Interviewer: The starting design is a nanobody against a Tox-MPTase4 domain-containing protein from Chryseobacterium.

The target sequence: MFLRYDATELTVQHEVWHIDDFKKLGFDEYHNTPNWKLEELVWERVWKQKNRWTQEEIIDSYKYYKTECGRQGADYKIVEELEKLIK

The starting nanobody: QVQLVETGGGSVQAGDSLTLSCAASERNVRLFLGGWYRQVPGKEREPVAALLVIGGVLNYADSVEGRFTISRDNAKNTMYLRMSSLKPEDTAVYYCAARIRDPSGYVYSYWGQGTQVTVSS

Co-folded model of the target and the binder:
Amino acid sequence: MFLRYDATELTVQHEVWHIDDFKKLGFDEYHNTPNWKLEELVWERVWKQKNRWTQEEIIDSYKYYKTECGRQGADYKIVEELEKLIK
Amino acid sequence: QVQLVETGGGSVQAGDSLTLSCAASERNVRLFLGGWYRQVPGKEREPVAALLVIGGVLNYADSVEGRFTISRDNAKNTMYLRMSSLKPEDTAVYYCAARIRDPSGYVYSYWGQGTQVTVSS
Repeated sequence: MFLRYDATELTVQHEVWHIDDFKKLGFDEYHNTPNWKLEELVWERVWKQKNRWTQEEIIDSYKYYKTECGRQGADYKIVEELEKLIK
Repeated sequence: QVQLVETGGGSVQAGDSLTLSCAASERNVRLFLGGWYRQVPGKEREPVAALLVIGGVLNYADSVEGRFTISRDNAKNTMYLRMSSLKPEDTAVYYCAARIRDPSGYVYSYWGQGTQVTVSS
């Protein structure tokens, strides 16, 4: 199974979490959930397990989540220490 | 900007087979999540079959499992529903639905306009 672009351990786990959510929610509910919300569910797991990942992996994941929320006009859960690092 | 185009619908006899196709209008996109829904007039749309591409995870409605197969051709950004052993109860408008990943990796949701499948006794 090929993953997103430059695969890292976190990008692999990111896709596994989408698979888990799809299996849990089923097609109809998953399809009707906004993509920013699906990415938020994954981001929350990344942050909860932040000791598992490199700082670069966490920052990339955060930027991806933040950008997706912005694309869809949704607020995102701000992490101030990460905001300082991406400035 | 992306459109989903369904083809392959039509009228057939009970026991016949049909294959529906759903193609994305744009190149350089990747199917993330694909599926088929169907709707009988006066009823709510119901899920039929789904494919989560990354994991190869399939999901079928109980009423079609064993008779219908969802698949895709990655090179053509096309998804298929092979329907066999068709019954009059399968008569409906069939819609494809997809979440498609663009070249930048962002995911967008789309619906097709539907194609009629009619199964006579």

How does it sit?

Designer: Mostly against helices. Numbering each chain sequentially, without an antibody scheme, binder Leu33 in CDR1 and Leu52 and Val57 in CDR2 gather around target Phe22. Framework Tyr37 and Pro47 cover target Phe27, while CDR3 reaches target His31, Asn35, Tyr64 and Arg71. These structures and outcomes are all predictions, with no measurements behind them.

Interviewer: Call the best design so far the parent. Where does a design with isoleucine in place of Ala50, leucine in place of Gly55 and threonine in place of Val107 stand?

Designer: Behind the parent in predicted binding. Ala50 in CDR2 rests on target Phe27, and Val107 in CDR3 on target Asn35. The variant has no reliable placement, so the cause is unclear.

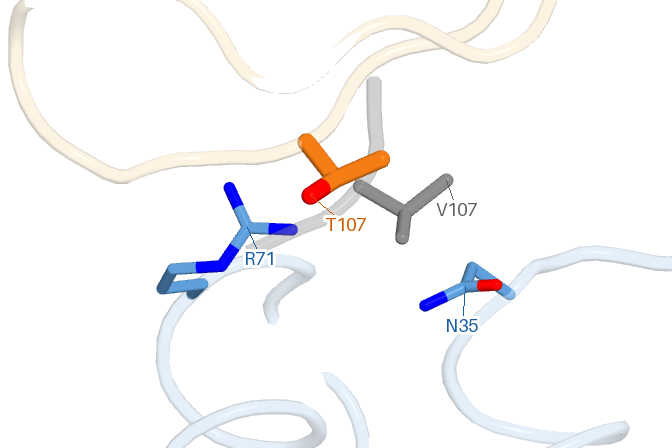
Threonine in place of Val107 near target Asn35 and Arg71, with the old side chain gray, the new orange and target residues blue. These views use one predicted model apiece and draw its polar contacts as dashes; the text goes by what most predictions agree on, which may be fewer bonds.

Interviewer: Do histidine in place of Ala97 and phenylalanine in place of Gly105 leave binding intact?

Designer: No, they are predicted to impair it. In the parent's CDR3, Ala97 grazes target His31 and the Gly105 backbone hydrogen-bonds to target Tyr64. Rings may crowd these spots, though their placement is uncertain.

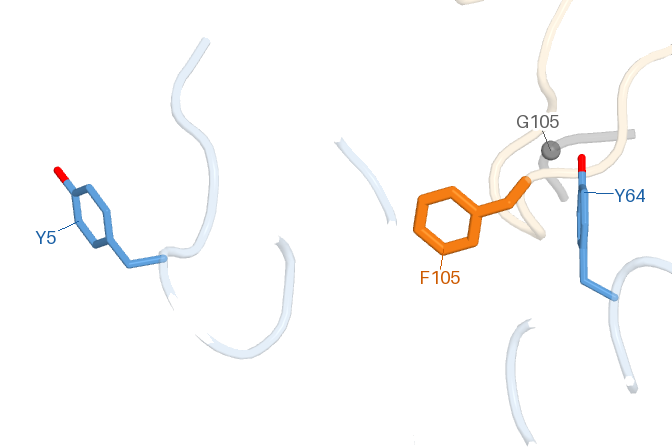
Phenylalanine in place of Gly105, with target Tyr5 and Tyr64.

Interviewer: Your verdict on tyrosine in place of Phe32, leucine in place of Arg99 and glutamate in place of Pro103?

Designer: A predicted hindrance. Phe32 leans on target His18, and Arg99 in CDR3 hydrogen-bonds to the target backbone at His31 and Thr33. Leucine's side chain cannot do that, which may contribute, but no dependable structure emerges.

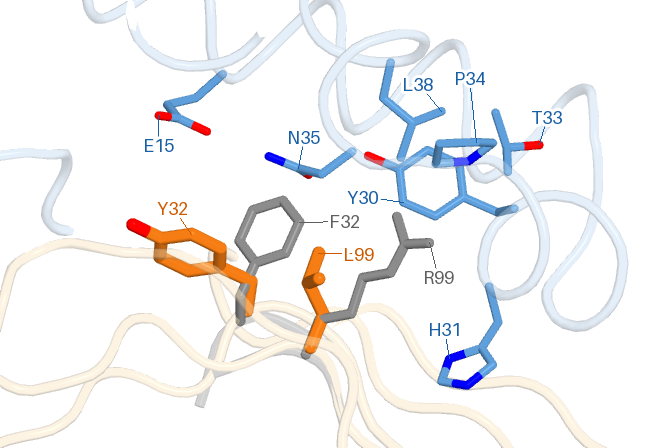
Leucine in place of Arg99 and tyrosine in place of Phe32, with target Glu15, His31 and Thr33.

Interviewer: Do arginine in place of Phe32 and lysine in place of Arg99 hurt binding?

Designer: No, they are predicted to help, and this becomes the parent. Lys99 keeps those backbone bonds and lies against target Tyr30, His31 and Leu38. Arg32 brushes target Glu15 and Glu39, whose charge may suit it. Binder Ser109 gains a bond to the target's His31 backbone, although Arg101 loses its salt bridge to target Glu15 and CDR3 releases target Tyr64.

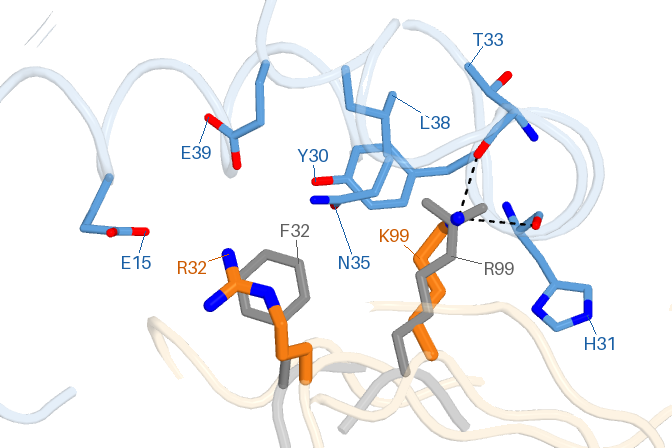
Lysine in place of Arg99 and arginine in place of Phe32, with target Glu15, His31, Thr33 and Glu39.

Interviewer: Where do phenylalanine in place of Leu33, tyrosine in place of Leu52 and aspartate in place of Ser104 put us?

Designer: Behind the parent, as modelled. Phe33 keeps leucine's partners, Tyr52 adds packing and a hydrogen bond to target Glu15, and Asp104 makes no lasting contact. Binder Ser109 loses its bond, but the contacts don't clearly explain the decline.

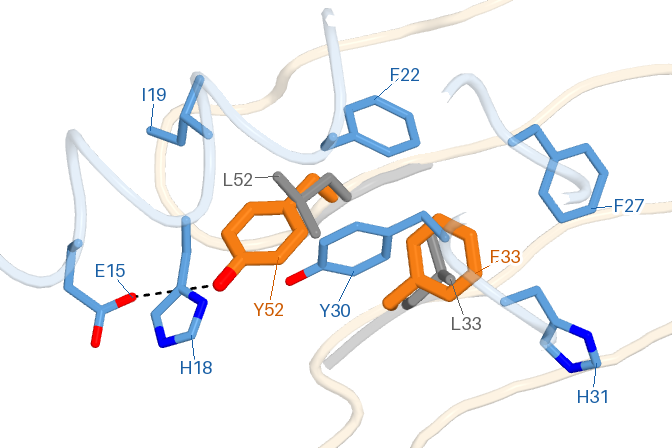
Tyrosine in place of Leu52 and phenylalanine in place of Leu33, with target Glu15, Phe22 and Tyr30.

Interviewer: Is binding intact with isoleucine in place of Leu52 and lysine in place of Ser104?

Designer: No, predicted binding falls sharply. Leu52 sits against target Ile19 and Phe22, while Ser104 has no steady partner. Isoleucine's branching near the backbone might fit poorly, but the new arrangement is unresolved.

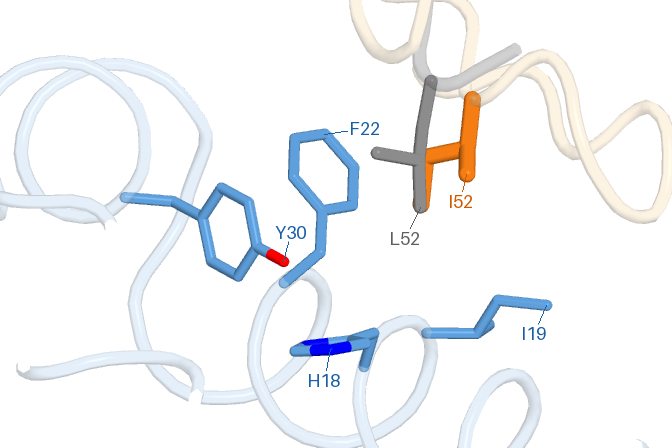
Isoleucine in place of Leu52, with target Ile19 and Phe22.

Interviewer: Help or hindrance: phenylalanine in place of Ile54, arginine in place of Val57 and leucine in place of Tyr106?

Designer: A major hindrance, by prediction. In the parent, Ile54 meets target Glu15, Val57 target Phe22 and Lys23, and Tyr106 target Arg71. Arginine beside that lysine could be repelled, though there is no trustworthy pose to check.

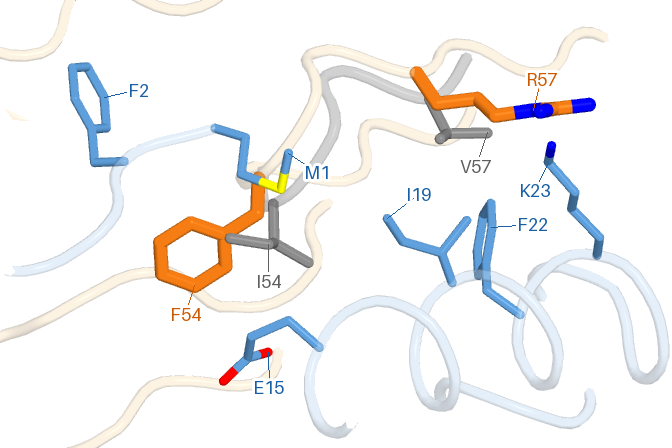
Phenylalanine in place of Ile54 and arginine in place of Val57, with target Glu15, Phe22 and Lys23.

Interviewer: Does binding suffer with valine in place of Ile54, arginine in place of Tyr106 and glutamate in place of Tyr108?

Designer: No, it is expected to improve, and all three carry forward. Val54 still meets target Glu15, Arg106 hydrogen-bonds to the target's Arg71 backbone, and Glu108 skims target Gln72. Binder Leu52 and Val57 gain packing against target Tyr30 and Ile19 respectively, so CDR2 may settle more snugly.

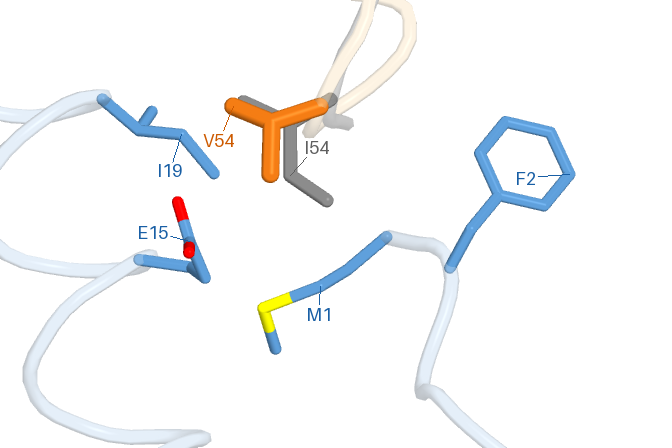
Valine in place of Ile54, with target Glu15 and Ile19.

Interviewer: How does a design with asparagine in place of Arg106 and glycine in place of Ser109 compare?

Designer: It trails the parent in computed binding. Both CDR3 positions lose their hydrogen bonds to the target backbone, probably for lack of reach. A new bond from the binder's Ser104 backbone to target Arg71 apparently doesn't compensate.

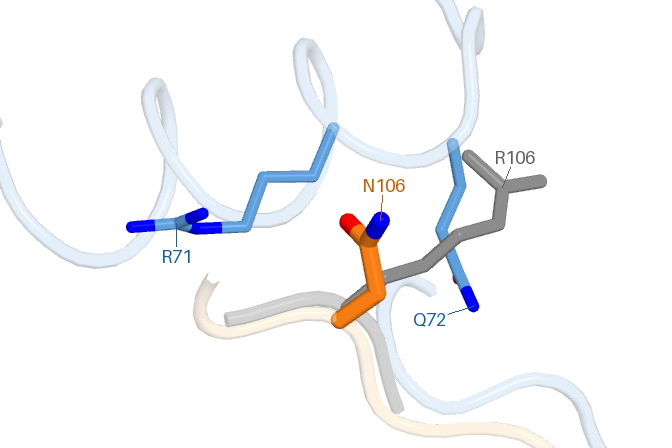
Asparagine in place of Arg106, with target Arg71 and Gln72.

Interviewer: Do tyrosine in place of Val53 and asparagine in place of Ala97 preserve binding?

Designer: No, modelled binding is much weaker. Val53 in CDR2 has no regular partner, while Ala97 now rests on target His31. Both larger replacements at 97 accompany losses, suggesting limited room, but neither is tried alone or placed with confidence.

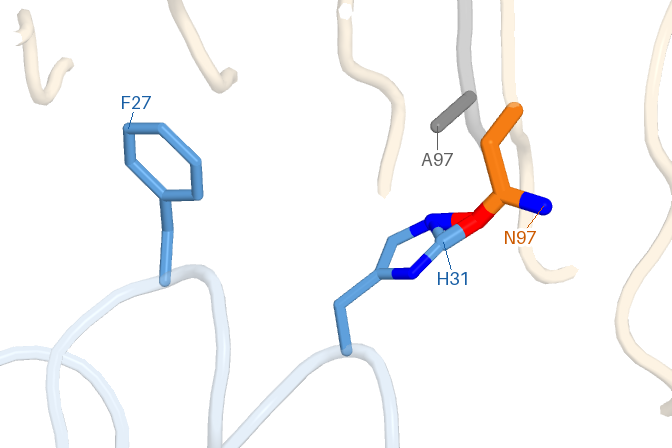
Asparagine in place of Ala97, with target Phe27 and His31.

Interviewer: What is your verdict on glutamine in place of Arg101, tyrosine in place of Pro103 and arginine in place of Val107?

Designer: A large predicted hindrance. In this parent, Arg101 hydrogen-bonds to target Tyr64 and forms a salt bridge with target Glu68. Shorter, neutral glutamine loses both. Arg107 picks up target Tyr64 and a salt bridge to target Glu39, seemingly an inadequate trade, and Tyr103 finds no partner.

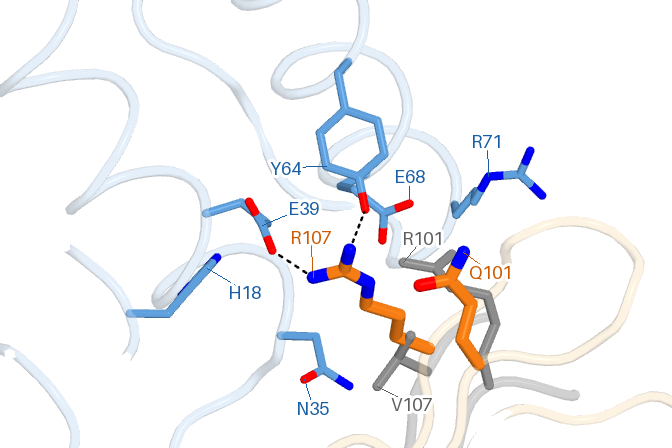
Arginine in place of Val107 and glutamine in place of Arg101, with target Glu39, Tyr64 and Glu68.

Interviewer: Do isoleucine in place of Leu33 and threonine in place of Val107 hurt?

Designer: Yes, predicted binding suffers badly. Leu33 nestles among target Phe22, Phe27, Tyr30 and His31, and Val107 against target Asn35. Altered branching or added polarity could be responsible, but the variant's position is too uncertain to say.

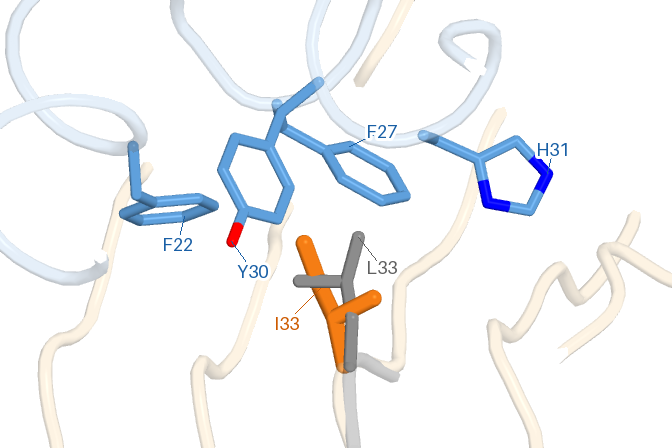
Isoleucine in place of Leu33, with target Phe22, Phe27, Tyr30 and His31.

Interviewer: Where do proline in place of Leu58 and tyrosine in place of Pro103 leave the design?

Designer: Ahead in predicted binding, making it the new parent. Pro58 in CDR2 just reaches target Phe22, where leucine had no stable contact, and Tyr103 stays unengaged. The benefit may be indirect: binder Asn59 gains a hydrogen bond to the target's Phe27 backbone, and Tyr37 one to target His31, although some packing on target Tyr30 and His31 goes.

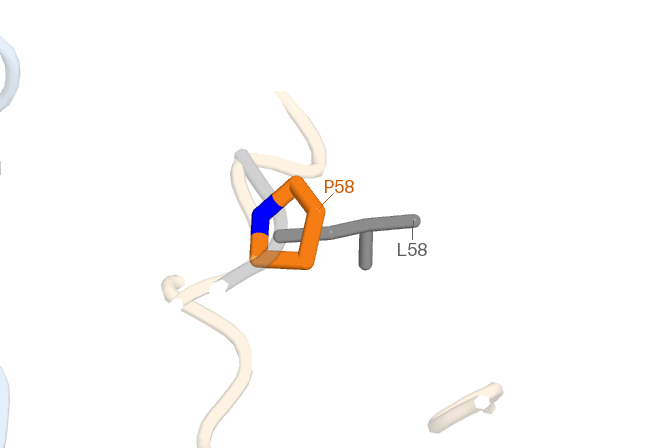
Proline in place of Leu58, with no target residue near enough to draw.

Interviewer: Does binding hold with proline in place of Leu33 and alanine in place of Arg101?

Designer: No, it is predicted to drop steeply. Proline probably cannot match leucine's fit among the target's rings, and alanine cannot pair with target Glu68. Without a credible pose, either remains suspect.

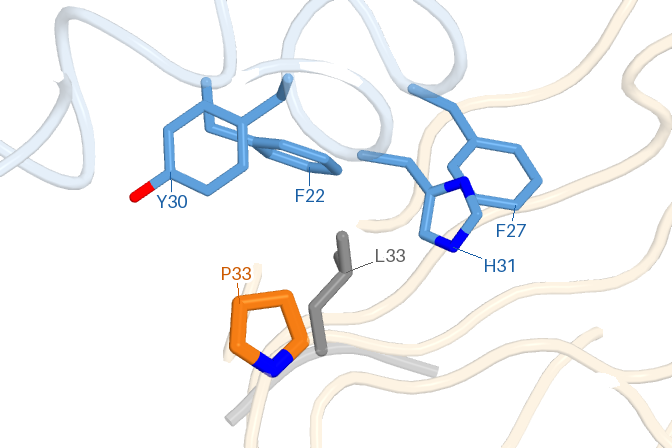
Proline in place of Leu33, with target Phe22, Phe27 and His31.

Interviewer: Are tyrosine in place of Asn59 and glutamine in place of Asp102 a help or a hindrance?

Designer: A severe hindrance, as computed. Asn59 fits against target Phe22, Gly26 and Phe27, whereas Asp102 has no consistent contact. Tyrosine may be too long to keep asparagine's hydrogen bond, though this complex is poorly defined.

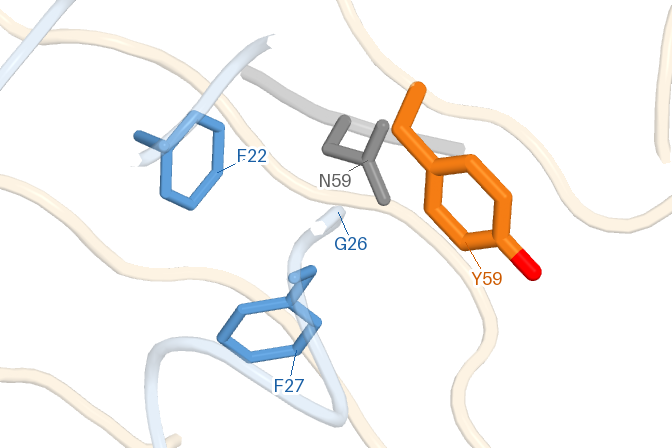
Tyrosine in place of Asn59, with target Phe22, Gly26 and Phe27.

Interviewer: Do those same two changes hurt alongside glutamine in place of Arg101?

Designer: Yes, predicted binding is below the parent's. Tyr59 still touches target Phe22 and Phe27 but loses the backbone bond, and Gln101 gives up target Tyr64 and Glu68. Some packing on target Tyr30 and His31 returns, but why this loss is milder than the previous one is unclear.

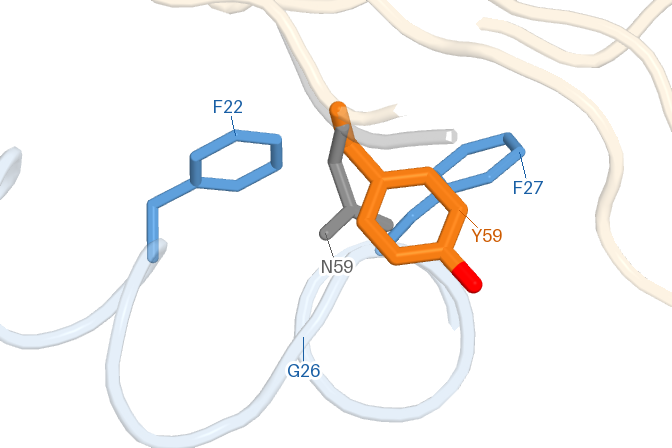
Tyrosine in place of Asn59, beside target Phe22, Gly26 and Phe27.

Interviewer: Which design comes out best?

Designer: The one carrying Arg32, Val54, Pro58, Lys99, Tyr103, Arg106 and Glu108. It is predicted to bind far better than the start, with moderate confidence in its interface.

Its sequence: QVQLVETGGGSVQAGDSLTLSCAASERNVRLRLGGWYRQVPGKEREPVAALLVVGGVPNYADSVEGRFTISRDNAKNTMYLRMSSLKPEDTAVYYCAAKIRDYSGRVESYWGQGTQVTVSS

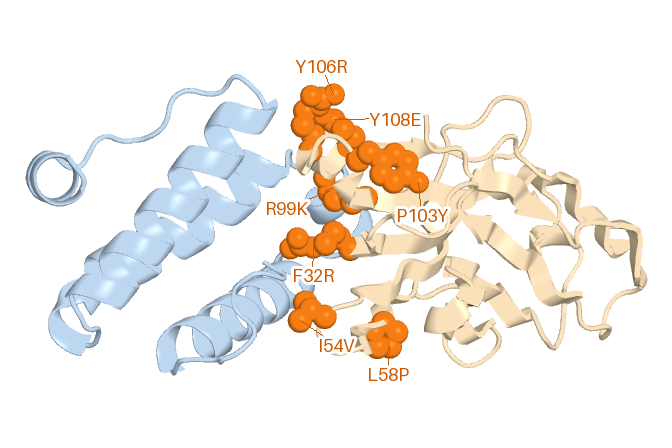
The whole final complex, target pale blue and binder pale orange, with side chains that differ from the start as orange spheres.

Interviewer: What does this target want from a binder?

Designer: The predictions favor hydrophobic cover over target Ile19, Phe22, Phe27 and His31, supplied by binder Leu33, Tyr37, Pro47, Ala50, Leu52, Val57 and Trp111. Around that, they favor hydrogen bonds to the target backbone from Asn59 and Lys99, and long positive side chains facing acids: Arg32 with target Glu39, and Arg101 with target Glu68. Binder Arg106 and Val107 add packing on target Arg71 and Asn35.

They disfavor designs that reshape binder Leu33 or Leu52, enlarge Ala97 or Asn59, replace Val107, or remove the positive charge at 99 or 101. Because the changes come in groups, each preference is an inference.